Fitting a nanobody to an Rrf2 family transcriptional regulator

This site on an Rrf2 family transcriptional regulator from Chloroflexota poses a mixed chemical problem. Positively charged arginines flank a patch of nonpolar side chains and exposed loop backbone, so a binder has to combine charge pairing, close packing and hydrogen bonding. All structures and outcomes here reflect a model's predictions rather than laboratory measurements.

Target: MGLSRRADYGVRAMVEIASLPPDTRAVIPEIAARQGIPRVFLAKIIPKLAKAGLLRTSRGVSGGVALGQPAEEINLRQIIEAVDGPLALNHCSVRPENCPLHSCCPVLEVWCKAQEDLNRRLESTRLSDLVRRNRELQGAEKP

Starting nanobody: EVQLVESGGGLVQAGGSLRLSCVASGIIFDGYATAWYRQPPGNERDWVATIMDDETDYADSVKGRFTVSRDNAKNTLYLQMNSLEPEDTATYYCWDNYYGIWGQGTLVTVSS

Backbone model:
Amino acid sequence: MGLSRRADYGVRAMVEIASLPPDTRAVIPEIAARQGIPRVFLAKIIPKLAKAGLLRTSRGVSGGVALGQPAEEINLRQIIEAVDGPLALNHCSVRPENCPLHSCCPVLEVWCKAQEDLNRRLESTRLSDLVRRNRELQGAEKP
Amino acid sequence: EVQLVESGGGLVQAGGSLRLSCVASGIIFDGYATAWYRQPPGNERDWVATIMDDETDYADSVKGRFTVSRDNAKNTLYLQMNSLEPEDTATYYCWDNYYGIWGQGTLVTVSS
């Protein structure tokens, strides 16, 4: 069980929107074209991010979007969970008490600790950090 | 080695048709988006068409004339271009979204 395509594209969209100049609103067709994904697919992701308060959308102009919170207050776990719910290493690692083997499975203990580590890493990764790193990578590709 | 190789470009008269192919090696098209972009002479690269699973999307300038498709068994992305116009003249590039790689391009020239 890995990161879904929706969550991956959701993260990519958030980085792009956060990289725009201040007071710039993103236009969904332009985001889709830059990312090379279908507009209808992106249009399914944006409302989930908006419902979680990570984006704000405006009417009347081709679906303009902006961050709903400062980029330094948004972490990677919030983005992934807004799109797909909790990212689980296996079915039992999110809710171990619901696993029929949780009291007698030593492997489940390993999965639960790994899940905690994953969640901590995702929470410690801020959208602003990703934006900064993206700029560094773009600068390194420039001659 | 991961590669995308485009083919099928050439010279065609306005109103004509071409079919471009992009063969992937070293990767498998697996459900992430794959796309065609084009770079007209002296201009920047523009998005043309995208396919992800069965969903397709097109730039307004090519909608109704171009059809993107993908054959996962052959690891090949296609672009069927009909009713070609001189403004369709460009180098066409295949792009894989997951690996972030471009092909080397195939030149399409549409004459009046």

Residues are numbered sequentially along each chain, without an antibody numbering scheme. Each candidate is made from the running best and compared with it.

1. What does D57F do in the binder's CDR2? Result: It is predicted to be severely damaging. Binder Asp57 lies against target Pro38 and holds target Arg39 through a salt bridge and a hydrogen bond to its backbone. Phenylalanine's side chain can make neither polar interaction, which may be why no reliable binding pose emerges.

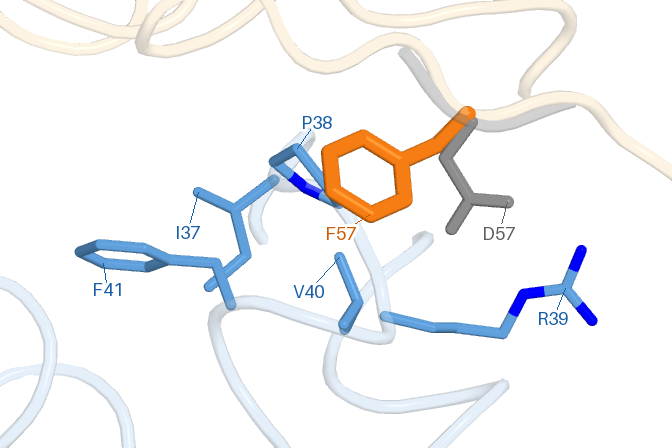
D57F overlaid on the earlier pose near target Pro38 and Arg39, with the old side chain gray, the new one orange and target residues blue. Each close-up shows one of several predicted models, with close polar atoms joined by dashes; the text follows the consensus of the predictions, so the two can differ.

2. How does D57E fare at the same position? Result: This too is predicted to be severely damaging. Glutamate keeps the charge, yet the binder cannot be placed with confidence. Its extra carbon plausibly moves the carboxylate out of register with target Arg39.

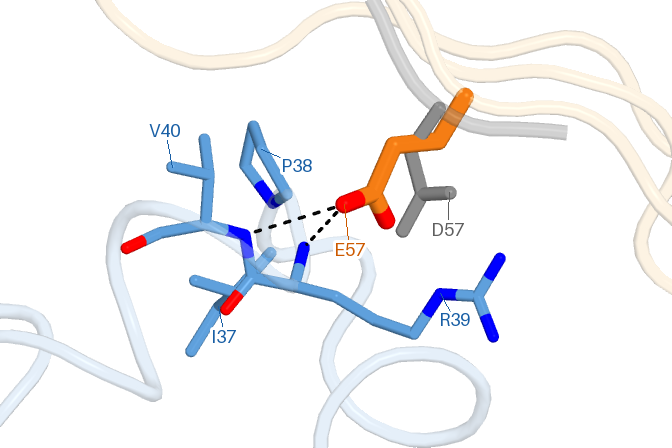
D57E beside target Pro38 and Arg39.

3. What about D53I/N97V, in CDR2 and CDR3? Result: The pair is predicted to be highly damaging. Binder Asp53 forms a salt bridge with target Arg5, while binder Asn97 hydrogen-bonds to target Tyr9, Arg12 and the Gln35 backbone. The branched, nonpolar replacements leave the pose uncertain, and either could be responsible.

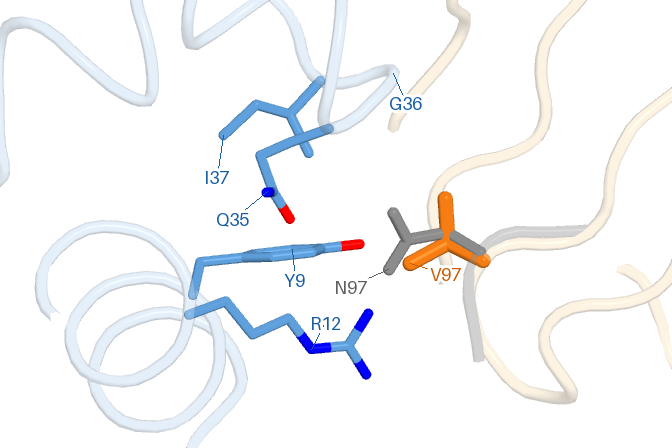
N97V overlaid on the earlier pose near target Tyr9, Arg12 and Gln35.

4. What happens with T50S in CDR2? Result: The substitution is predicted to be advantageous and enters the running best. Serine keeps threonine's hydrogen bond to the target Gly36 backbone and its packing against target Ile37 and Pro38. Binder Ala35 takes over the packing against Gly36, suggesting that removing a methyl group lets the surfaces settle together.

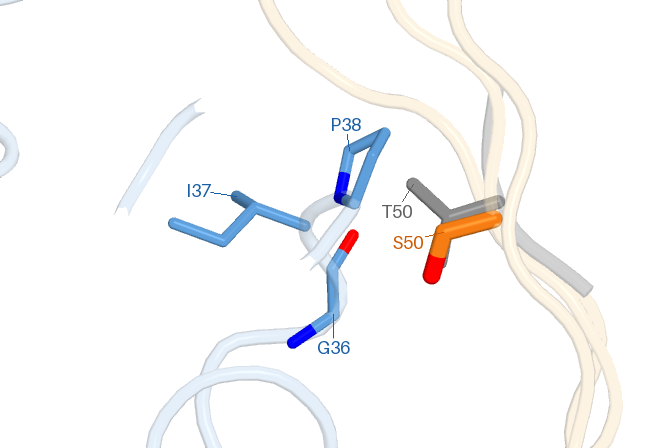
T50S beside target Gly36, Ile37 and Pro38.

5. How does S50W/M52R/N97D compare? Result: This candidate is predicted to be severely damaging. Tryptophan adds bulk where binder Ser50 meets the target loop. Arginine brings positive charge where binder Met52 rests against target Arg5, Tyr9, Pro38 and Phe41, and binder position 97 turns acidic. Any of these could explain the lack of a dependable pose.

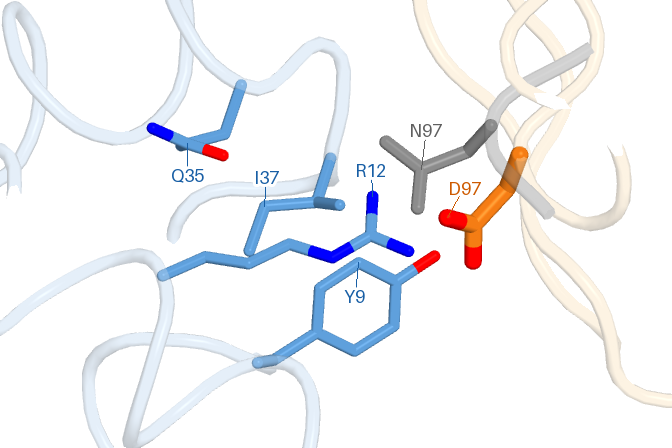
N97D from this combination, overlaid on the earlier pose near target Tyr9 and Arg12.

6. What does N97D do alone? Result: It is predicted to be highly damaging. An acid near target Arg12 looks attractive, but no convincing complex forms. One possible cause is the cost of burying a charge where neutral Asn97 meets target Tyr9 and the Gln35 backbone.

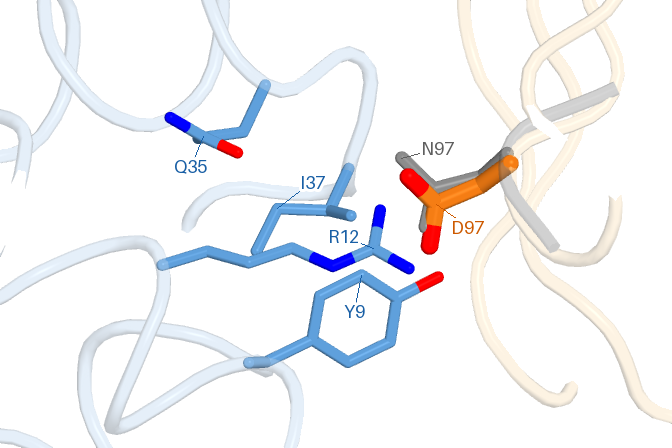
N97D overlaid on the earlier pose near target Tyr9, Arg12 and Gln35.

7. What about Y32E/A33L/N97Y, spanning CDR1 and CDR3? Result: Together they are predicted to be severely damaging. Binder Tyr32 lies against target Arg5, Asp8 and Tyr9 and hydrogen-bonds to Asp8, which glutamate might repel. The other substitutions enlarge binder Ala33 beside target Ile37 and binder Asn97 beside target Tyr9. With the pose unresolved, neither repulsion nor crowding can be singled out.

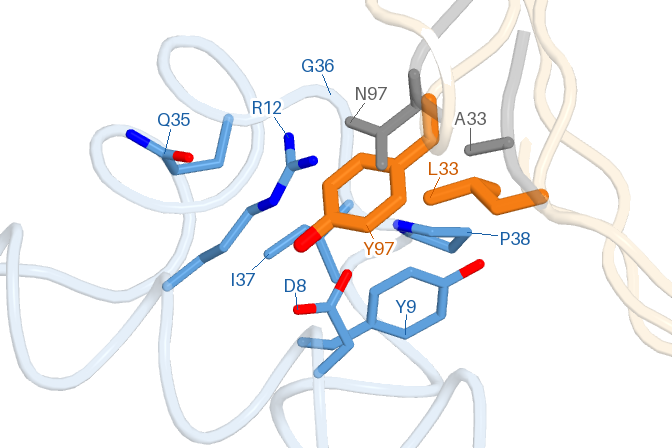
N97Y and A33L near target Tyr9, Arg12 and Ile37.

8. What follows from I28T/G100R, in CDR1 and CDR3? Result: The pair is predicted to be advantageous, and both are carried forward. Binder position 28 has no consistent target contact before or after. Binder Gly100 has none either, whereas Arg100 approaches the like-charged target Arg12, and binder Trp95 loses its packing against target Gln35 and Gly36. These contacts do not explain the gain.

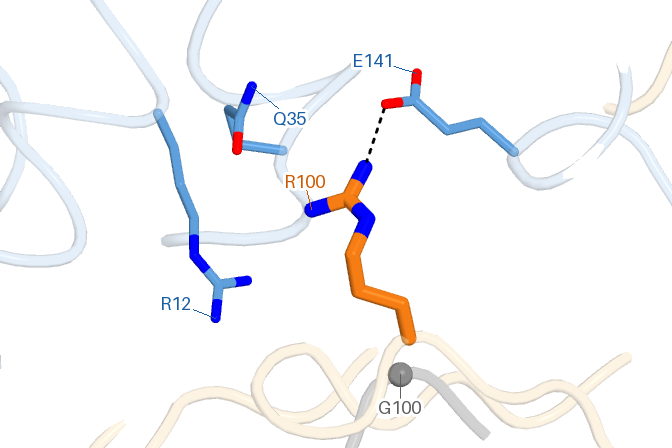
G100R with target Arg12, Gln35 and Glu141.

9. How does A33P fare in CDR1? Result: It is predicted to be strongly damaging. Proline packs against target Tyr9 and Ile37 but has no backbone NH, and alanine's backbone hydrogen bond to Tyr9 disappears. Binder Tyr32 also loses its hold on target Asp8 and Tyr9. That disturbance next door may be the larger cost, despite a new salt bridge from binder Glu55 to target Lys44.

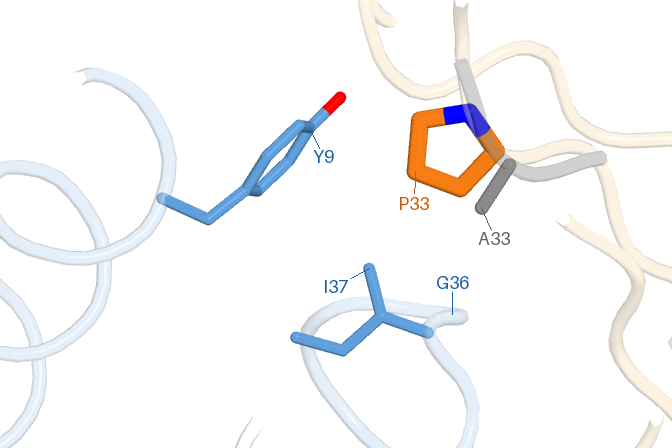
A33P beside target Tyr9, Gly36 and Ile37.

10. What does S50H/T56F do in CDR2? Result: This candidate is predicted to be severely damaging. Binder Ser50 fits against the target loop from Gly36 to Pro38, while binder Thr56 only grazes Pro38. Rings may be too bulky here, though there is no trustworthy pose to confirm it.

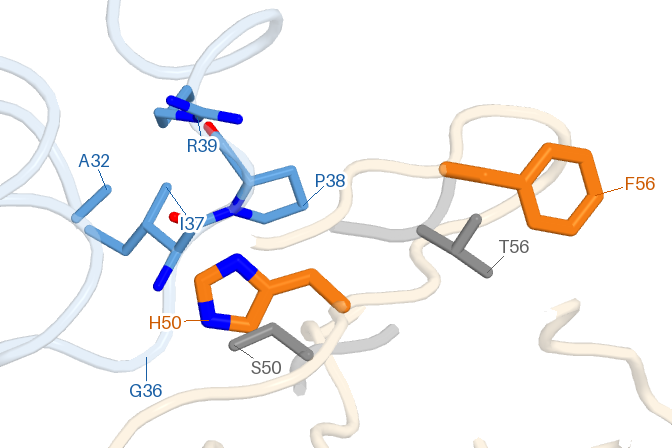
S50H and T56F near target Gly36, Ile37 and Pro38.

11. What about D53F/D57S/Y98I? Result: The combination is predicted to be highly damaging. It removes the acids that pair with target Arg5 and Arg39, along with binder Tyr98, which only brushes target Arg12. The binder's placement becomes uncertain, and the missing salt bridges are plausible causes.

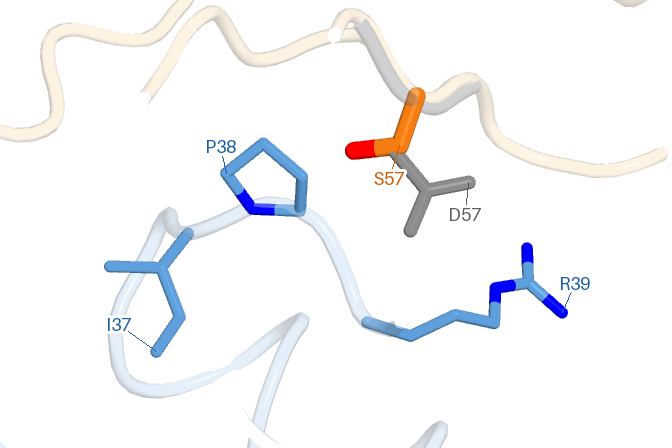
D57S overlaid on the earlier pose near target Pro38 and Arg39.

12. How does D53E/D57G compare? Result: It is also predicted to be highly damaging. Glutamate could in principle still pair with target Arg5, but glycine offers no side chain to target Arg39. The absence of a reliable pose matches the earlier Asp57 substitutions, although D53E may contribute.

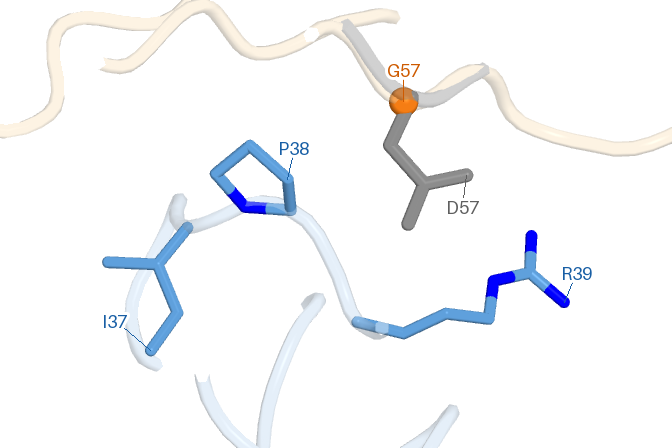
D57G overlaid on the earlier pose near target Pro38 and Arg39.

13. What happens with G31T/Y32R in CDR1? Result: The pair is predicted to be damaging. Binder Gly31's backbone hydrogen bond to target Arg5 gives way to a glancing contact. Binder Arg32 merely skims target Tyr9, without tyrosine's packing or its hydrogen bond to target Asp8. Binder Met52 also loses contact with Arg5, suggesting that this edge of the interface loosens.

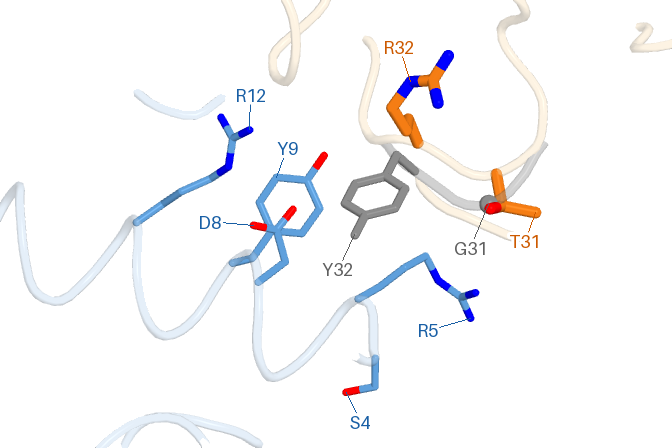
Y32R and G31T near target Arg5, Asp8 and Tyr9.

14. What does G31F/A33P do? Result: This candidate is predicted to be severely damaging. Binder Gly31 and Ala33 use their backbones to hydrogen-bond to target Arg5 and Tyr9, respectively. A bulky ring and a rigid proline together may reshape CDR1, but the pose is too uncertain to tell.

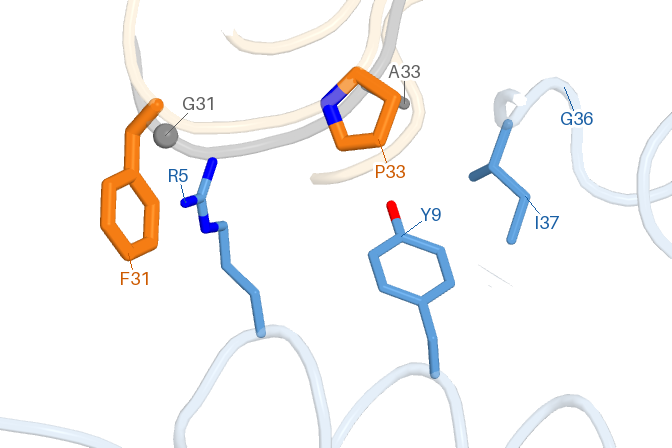
A33P and G31F near target Arg5, Tyr9 and Ile37.

15. How does W95H/N97G/Y98R fare in CDR3? Result: The set is predicted to be advantageous and joins the running best. Binder Gly97 keeps the backbone hydrogen bond to target Arg12 while giving up asparagine's other contacts. Binder His95 and Arg98, like their predecessors, only graze target Gln35 and Arg12, respectively. Binder Arg100 now packs against Arg12, perhaps because the loop settles differently, though no single substitution can take the credit.

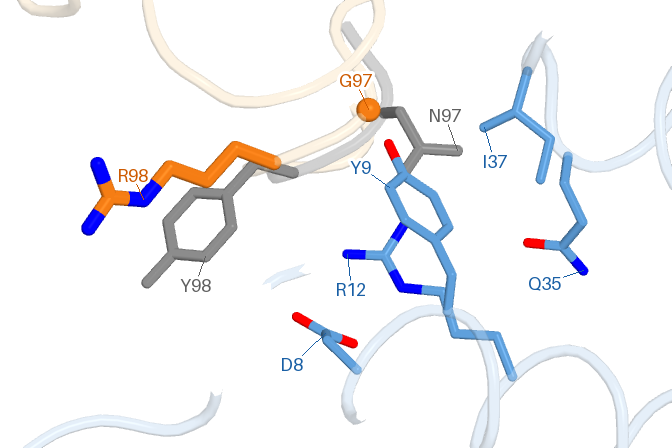
N97G and Y98R near target Tyr9, Arg12 and Gln35.

16. What does A33P do in this background? Result: It is predicted to be tolerated, with essentially no change, and is not carried forward. Proline again replaces the hydrogen bond to target Tyr9 with packing. Binder Ser50 gains a hydrogen bond to the target Ile37 backbone, and binder Met52 loses contact with Tyr9. This time binder Tyr32 keeps its contacts, which may explain the milder outcome.

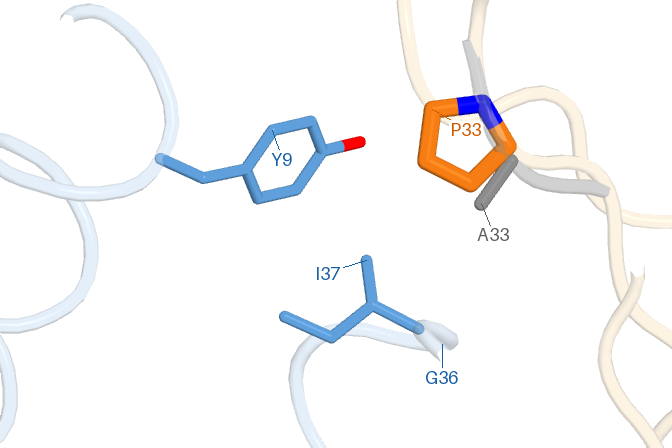
A33P with target Tyr9, Gly36 and Ile37.

The overall best is candidate 15, carrying I28T/T50S/W95H/N97G/Y98R/G100R. It is predicted to be far better than the starting nanobody, with moderate confidence in its modelled interface.

Final nanobody: EVQLVESGGGLVQAGGSLRLSCVASGITFDGYATAWYRQPPGNERDWVASIMDDETDYADSVKGRFTVSRDNAKNTLYLQMNSLEPEDTATYYCHDGRYRIWGQGTLVTVSS

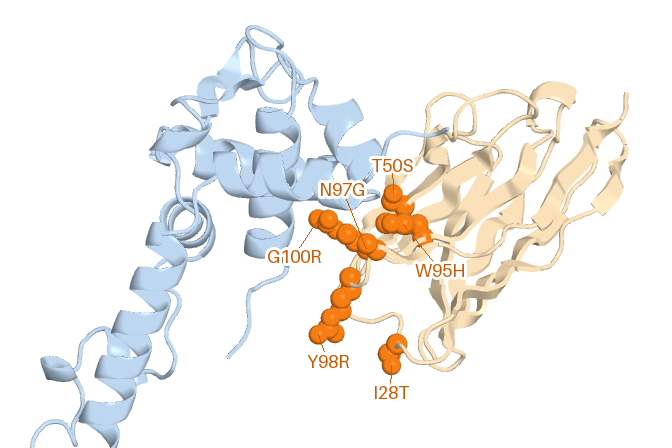
The final complex, with the target pale blue, the binder pale orange and side chains that differ from the start as orange spheres.

For this target, the predictions favor a short acid at binder position 57, facing target Arg39, and a small hydroxyl side chain at 50, against the target Gly36 backbone. The best design also keeps aromatic Tyr32 on target Asp8 and Tyr9, nonpolar Met52 against target Pro38 and Phe41, and acidic Asp53 beside target Arg5, although none of these is varied alone. Small binder residues Gly31, Ala33 and Gly97 supply backbone hydrogen bonds, while framework Tyr37 and Trp47 meet the target around its own Ala33.

The predictions argue against replacing binder Asp57, even with glutamate, and against aspartate at 97. Bulky residues at 50 and charged ones at 32 look unfavorable too, though only combinations test them. Proline at binder position 33 depends on its background and is neutral at best. On this arginine-rich surface, the placement of a charge appears to matter more than simply adding acid.